# Designing a minibinder against ComFB

The target is the competence protein ComFB from Clostridia, possibly a single domain of it.

Target sequence: MKKPVNLAEILVEQMVEEQLAKRTGMCSCDICKADIMAVALNHLPPRYTNTDKGGLYVRAGILDSQLSTDLLVEVSKAIEHIKNNPRHKPNV

The starting 66-residue minibinder: GILFRFDDPNLTLEAFRDDDGDGVLAVRYRDGGRTRDLEVILPDVDSDEELIRLARNFARRMLERQ

Computed backbone of the complex, before any changes:
């Protein structure tokens, strides 16, 4: 059975990758990224769709839509939460 | 310098460019009676006008989502 895609999940993952690429002092492994994503996504409504164009939407667009801004707000708060409550001690 | 400053009793935000030219939003806000800080890095925002617009929108949404 074909499953729909949550656009918010795709966009949040891209934002987490972009934000962590510029940061030091916290773990950026897949588990810690997933922790950040979970915190952010639990503060956002789901955006289910039957398409795989979500990645092109964020890359092609400027962060000026209310959706994109809300996603960035929640991702930014989630990163600071995990930074202050790490699963792994930072050593990088 | 600071390209944009937003100042509200519950949130202050400063927008500037770092040494690499990336946009930065430095935010201080109240969360459950505590004051917290966060930083947003915006590497692909080429114009200062766009950075200022994004900064203003970020501050507005952050206040409204409290």
């Amino acid at each position: 059975m074909k499953k729909p895609v949550n656009l918010a999940e795709i966009l949040v993952e891209q934002m987490v990758e972009e934000q962590l690429a510029k940061r030091t002092g916290m773990c950026s492994c897949d588990i810690c990224k997933a922790d950040i994503m979970a915190v952010a996504l639990n503060h956002l409504p789901p955006r289910y769709t039957n398409t795989d164009k979500g990645g092109l939407y964020v890359r092609a667009g400027i962060l000026d839509s209310q959706l994109s801004t809300d996603l960035l707000v929640e991702v930014s708060k989630a990163i600071e939460h995990i930074k202050n409550n790490p699963r792994h001690k930072p050593n990088v | 310098g600071i390209l944009f400053r937003f100042d509200d009793p519950n949130l202050t935000l400063e927008a500037f460019r770092d040494d690499d030219g990336d946009g930065v939003l430095a935010v201080r806000y109240r969360d459950g009676g505590r004051t917290r800080d966060l930083e947003v890095i915006l590497p692909d925002v080429d114009s200062d006008e766009e950075l200022i617009r994004l900064a203003r929108n970020f501050a507005r949404r952050m206040l409204e989502r409290q």

The target's site is mostly helical. Hydrophobic Leu72 and Val73 lie among the charged Asp70, Glu74, Lys77 and Glu80, while a second stretch runs from Glu18 into a loop bearing Lys22 and Arg23. The binder meets this surface mainly with its fourth strand and its helix.

All structures and affinity outcomes here are predictions, with no experimental measurements behind them. Each mutant carries one binder mutation and is compared with the current lead, the best design so far.

## 1. Asp22→Glu

What does a longer acid do on the binder's third strand?

Prediction: Asp22→Glu is expected to reduce affinity sharply. Aspartate forms a salt bridge with target Lys22, whereas the mutant cannot be placed reliably on the target. Since the charge is unchanged, length may be the problem.

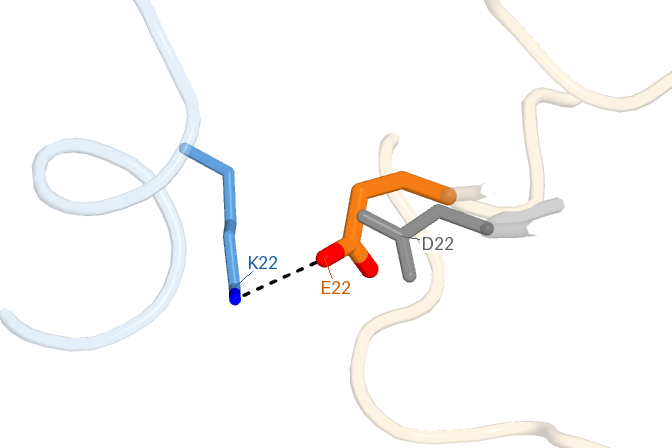
Asp22→Glu beside target Lys22, with the old side chain gray, the new one orange and target residues blue. These views use one predicted model apiece and draw its polar contacts as dashes; the description keeps to bonds found in a majority of the models.

## 2. Leu38→Met

How does a flexible, unbranched side chain fare on the fourth strand?

Prediction: Leu38→Met is expected to enhance affinity, and this mutant becomes the current lead. Both residues rest against target Ser76, Lys77 and Glu80, but binder Tyr29 now also meets that lysine. Methionine may mold itself more easily to this surface.

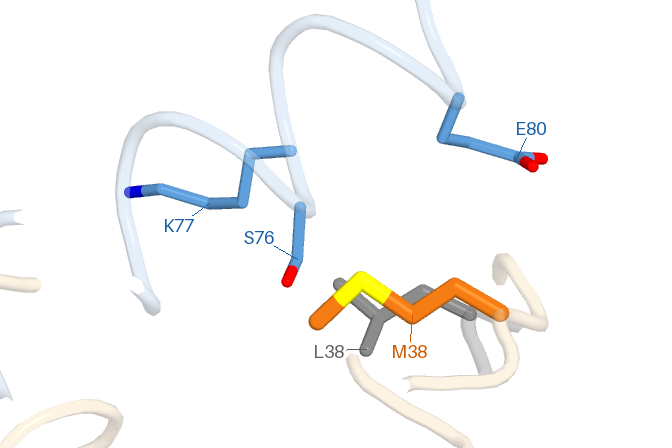
Leu38→Met with target Ser76, Lys77 and Glu80.

## 3. Arg61→Ser

What if an arginine on the binder's helix shrinks to serine?

Prediction: Arg61→Ser leaves expected affinity about the same and is not kept. Arginine lies against target Gln66 and Thr69 and forms a salt bridge with Asp70. Serine hydrogen-bonds to that aspartate, which may partly compensate.

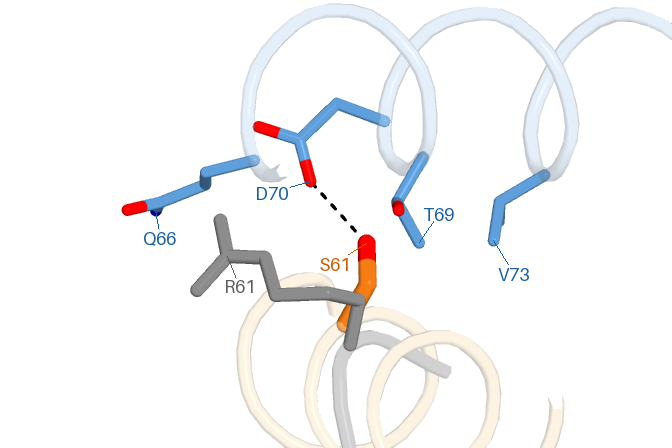
Arg61→Ser with target Gln66, Thr69, Asp70 and Val73.

## 4. Arg65→Gln

One helical turn along, what does a neutral amide do?

Prediction: Reduced affinity is expected from Arg65→Gln. Arginine pairs with target Asp70 and Glu74 and hydrogen-bonds to the His43 backbone. Glutamine's hydrogen bonds to target Glu74 and Lys77 apparently cannot replace that network.

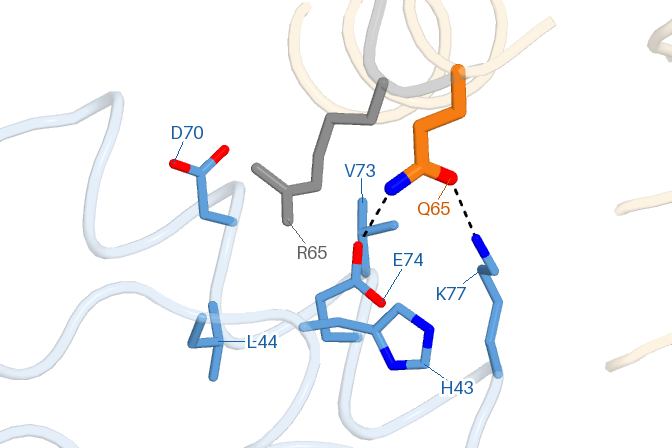
Arg65→Gln with target His43, Asp70, Glu74 and Lys77.

## 5. Phe58→Ala

What happens when the helix gives up an aromatic ring?

Prediction: Phe58→Ala is expected to reduce affinity. The ring covers target Leu72 and Val73, while alanine only grazes Thr69, probably leaving the hydrophobic patch less buried.

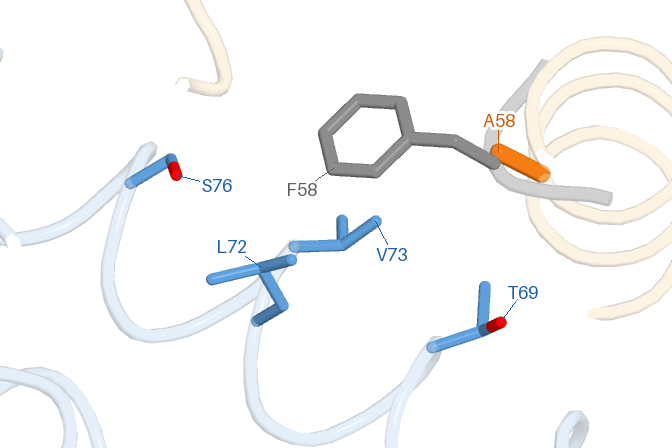
Phe58→Ala with target Thr69, Leu72, Val73 and Ser76.

## 6. Arg36→Glu

What follows from reversing a charge on the fourth strand?

Prediction: A large reduction in affinity is expected for Arg36→Glu. Arginine merely brushes target Asn84, but glutamate brings a negative charge close to target Glu80, suggesting repulsion.

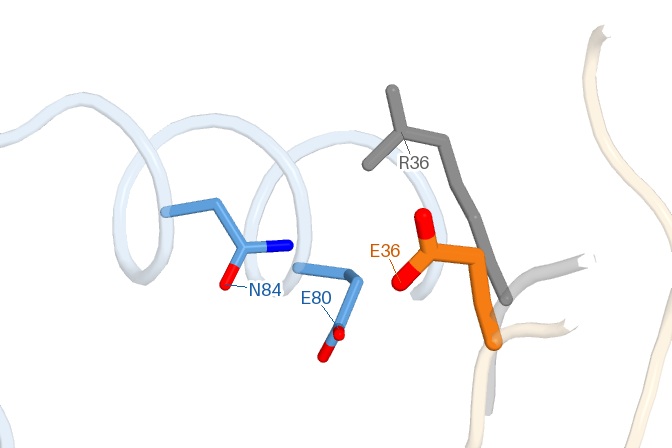
Arg36→Glu with target Glu80 and Asn84.

## 7. Val40→Phe

How does the same strand respond to a larger hydrophobic residue?

Prediction: Val40→Phe is expected to reduce affinity greatly. Valine sits against target Leu72; with phenylalanine, no dependable binding arrangement emerges. The ring may be too bulky for the space.

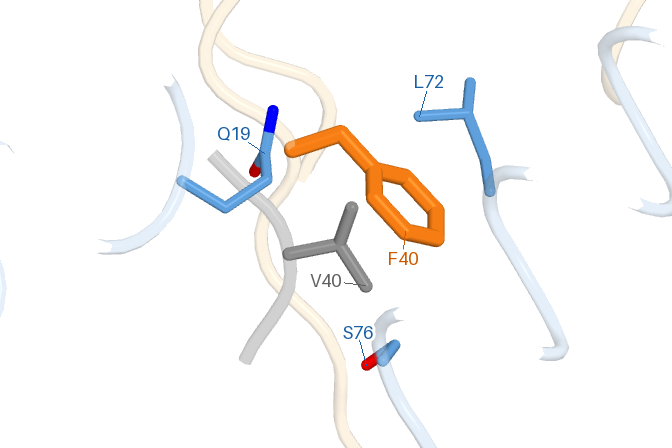
Val40→Phe with target Gln19, Leu72 and Ser76.

## 8. Leu54→Ile

Does it matter where this helix side chain branches?

Prediction: With Leu54→Ile, affinity is expected to fall. Leucine contacts target Leu63, whereas isoleucine loses that contact and only skims target Leu72. Branching nearer the backbone probably fits less well, despite the identical size.

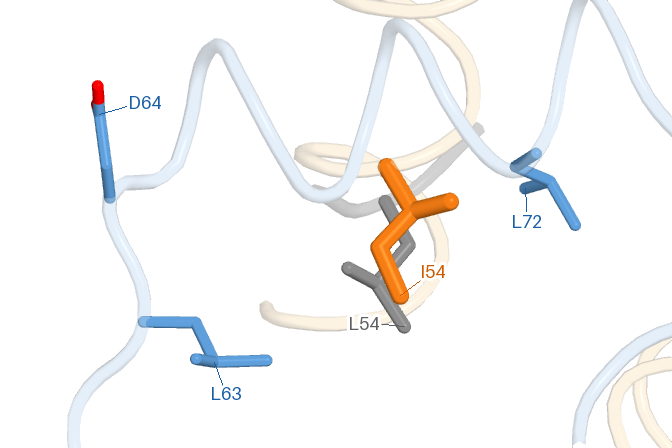
Leu54→Ile with target Leu63, Asp64 and Leu72.

## 9. Arg53→His

What does histidine do at the neighboring helix position?

Prediction: Little change in affinity is expected from Arg53→His, and the current lead stays. The salt bridge to target Asp64 disappears, and histidine finds no lasting partner. That bridge may be worth little, as is common for exposed ion pairs.

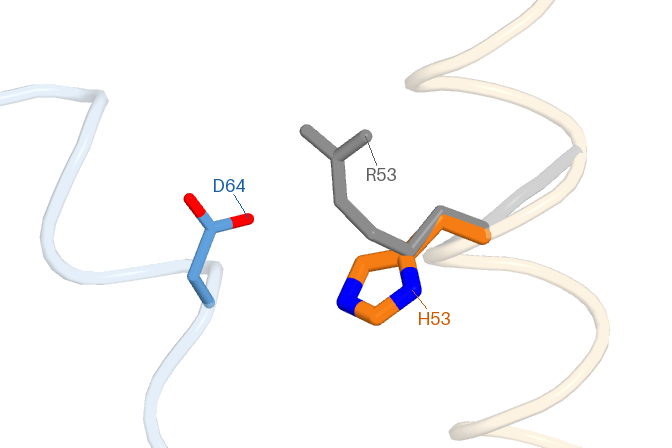
Arg53→His beside target Asp64.

## 10. Arg61→His

And the same exchange at binder position 61?

Prediction: Arg61→His is expected to reduce affinity severely. Arginine engages target Gln66, Thr69 and Asp70, but this mutant has no convincing placement. Because serine is tolerated, lost charge alone seems an unlikely cause; the ring may fit poorly.

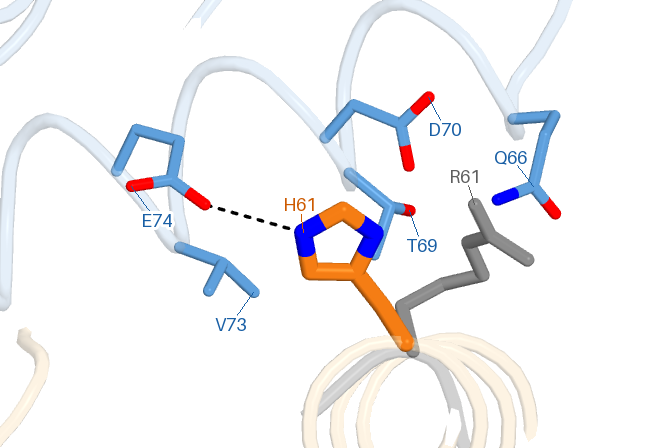
Arg61→His with target Gln66, Thr69, Asp70, Val73 and Glu74.

## 11. Val45→Ile

What does one extra carbon do in the loop before the helix?

Prediction: Val45→Ile is expected to leave affinity essentially unchanged and is not carried forward. Neither side chain makes sustained contact with the target.

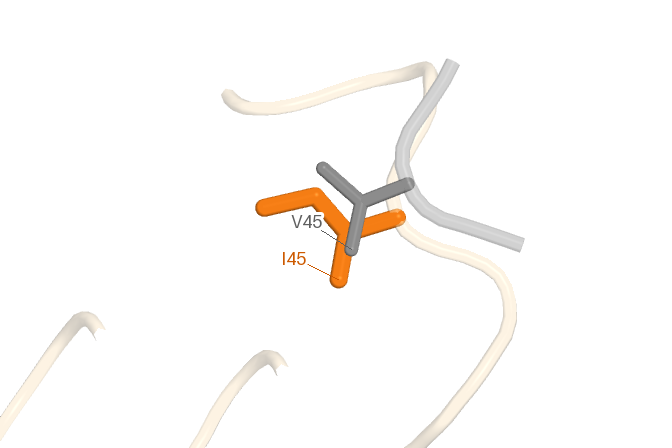
Val45→Ile, with no target residue near enough to draw.

## 12. Asp20→Gln

What if an acid in another binder loop becomes neutral?

Prediction: Asp20→Gln is expected to reduce affinity. Neither residue touches the target consistently, so direct contacts do not explain this. Lost attraction to nearby target Lys22 is one possibility.

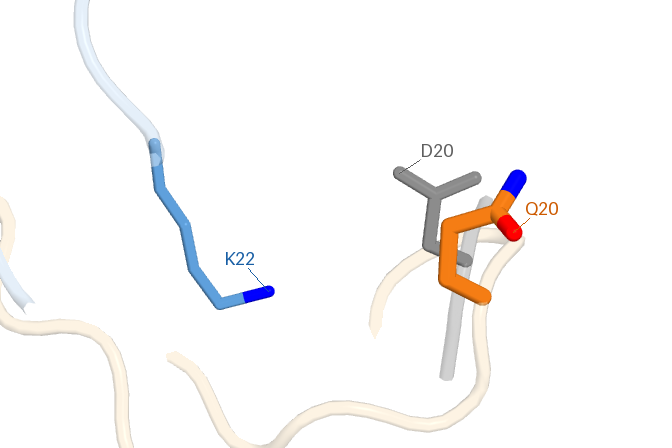
Asp20→Gln near target Lys22.

## 13. Asp44→Lys

How does a charge reversal play out just beyond the fourth strand?

Prediction: Enhanced affinity is expected with Asp44→Lys, which joins Met38 in the current lead. Aspartate sits close to the similarly charged target Glu18. Lysine hardly touches that glutamate, so the benefit probably comes from relieving repulsion.

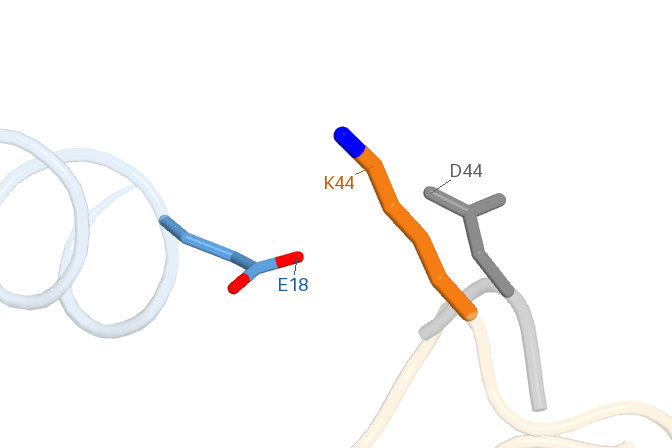
Asp44→Lys beside target Glu18.

## 14. Arg36→Ser

What about a small, neutral residue at binder position 36?

Prediction: Arg36→Ser is expected to reduce affinity. A glancing contact with target Asn84 gives way to one with Glu80. Together with the larger penalty for glutamate, this suggests that positive charge suits the neighborhood of that target acid.

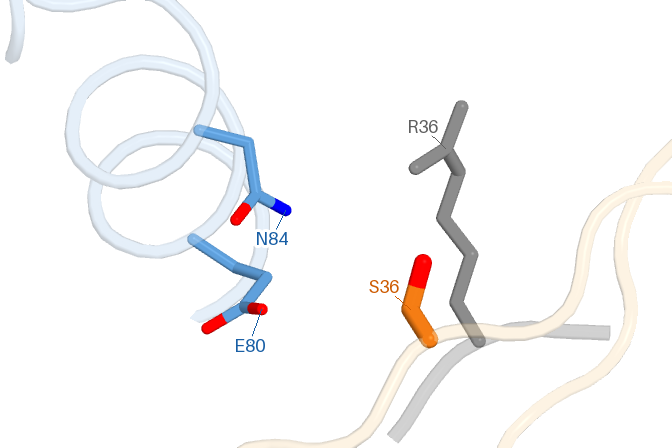
Arg36→Ser with target Glu80 and Asn84.

## 15. Arg61→Lys

How does a different positive side chain fare at binder position 61?

Prediction: For Arg61→Lys, expected affinity drops steeply. Lysine keeps the salt bridge to target Asp70 but loses the packing against Gln66 and Thr69, and binder Arg65 loses its own bridge to that aspartate. Serine spares the Arg65 bridge, so lysine may be disturbing its neighbor.

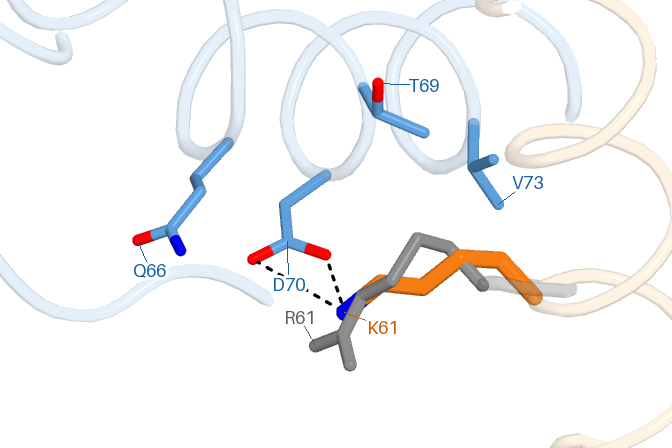
Arg61→Lys with target Gln66, Thr69, Asp70 and Val73.

## 16. Arg60→Phe

What does an aromatic ring do one residue earlier on the helix?

Prediction: Affinity is expected to hold roughly steady with Arg60→Phe, which is not adopted. Arginine scarcely reaches target Gln66 and phenylalanine makes no persistent contact, suggesting a peripheral position.

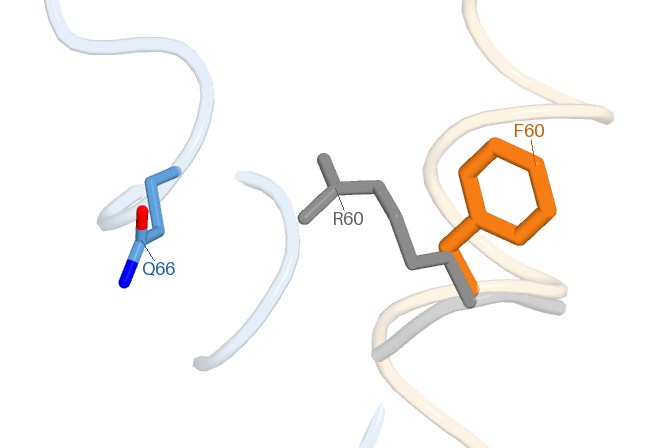
Arg60→Phe near target Gln66.

## 17. Met62→Leu

What if a methionine on the helix becomes leucine?

Prediction: Met62→Leu is expected to enhance affinity and enters the current lead. Both residues nestle against target Val73 and Lys77, though the less flexible leucine may pay less to settle there. Elsewhere, binder Asp18 and Asp20 gain salt bridges to target Lys22 as binder Ile41 loses contact with it, and binder Arg36 now lies against target Glu80.

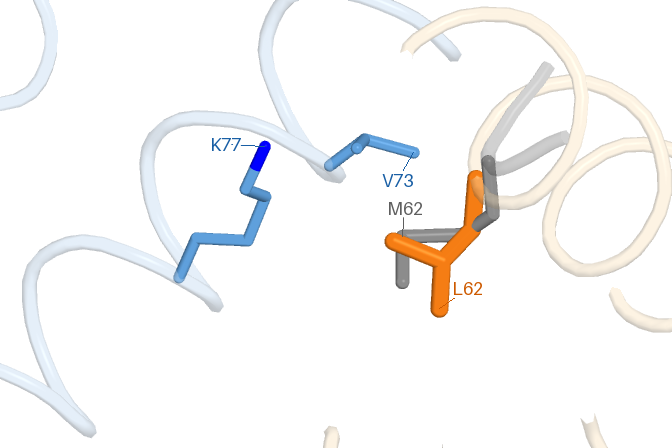
Met62→Leu with target Val73 and Lys77.

## 18. Asp37→Arg

What comes of swapping an acid for arginine on the fourth strand?

Prediction: Asp37→Arg is expected to reduce affinity drastically. Aspartate lightly touches target Glu80, while arginine finds no stable partner. The binder shifts, and its Arg36, Met38 and Phe58 lose their packing against target Glu80, Lys77 and Val73, respectively. The local contacts do not explain the shift.

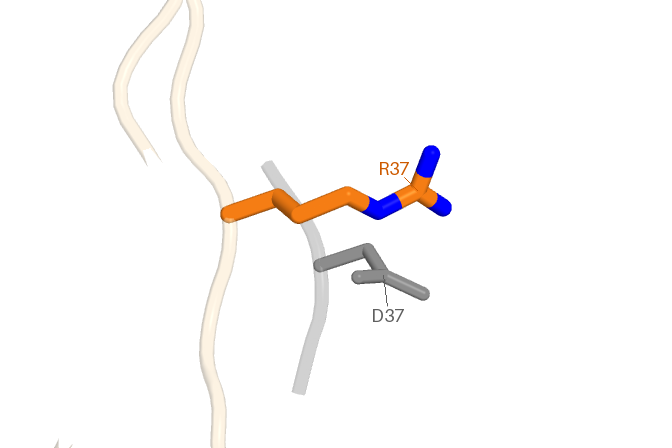
Asp37→Arg, with no target residue close enough to show.

## The resulting design

The best design overall is mutant 17, which combines Leu38→Met, Asp44→Lys and Met62→Leu. Its affinity is expected to be greatly enhanced over the start, and its interface is modelled with confidence.

Final sequence: GILFRFDDPNLTLEAFRDDDGDGVLAVRYRDGGRTRDMEVILPKVDSDEELIRLARNFARRLLERQ

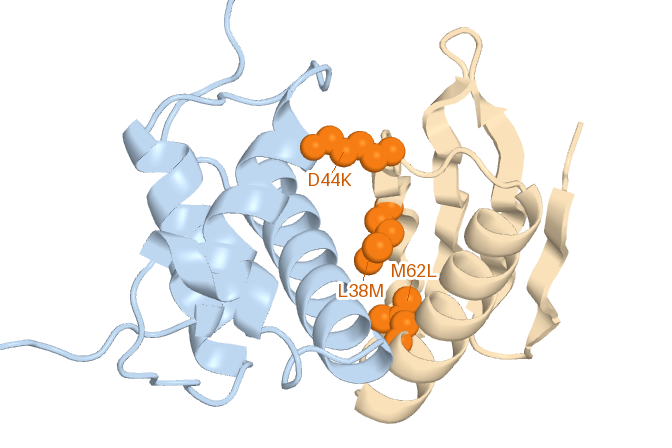
The final complex, with the target pale blue, the binder pale orange and side chains that differ from the start as orange spheres.

## What does this target want from a binder?

The predictions favor a closely fitted hydrophobic center: aromatic Phe58 over target Leu72 and Val73, compact Val40 against target Leu72, Leu62 against target Val73 and Lys77, and flexible Met38 along target Ser76 and Lys77. Binder Glu39 and Ile41 add backbone hydrogen bonds to target Arg23 and Gln19.

Around that center, they favor complementary charges. Binder Arg65 pairs with target Asp70 and Glu74, binder Arg36 with target Glu80, and binder Asp18, Asp20 and Asp22 with target Lys22. Near target Glu18, lysine suits binder position 44 better than aspartate. Binder position 61 accepts arginine or serine, while positions 45, 53 and 60 each tolerate the one replacement tried.

The predictions argue against placing acids beside the target's acids, removing the binder's charges at 20, 36 or 65, and using a bulky ring at 40, alanine at 58, arginine at 37 or histidine at 61. Even conservative mutations call for care, since Asp22→Glu, Leu54→Ile and Arg61→Lys are all expected to reduce affinity.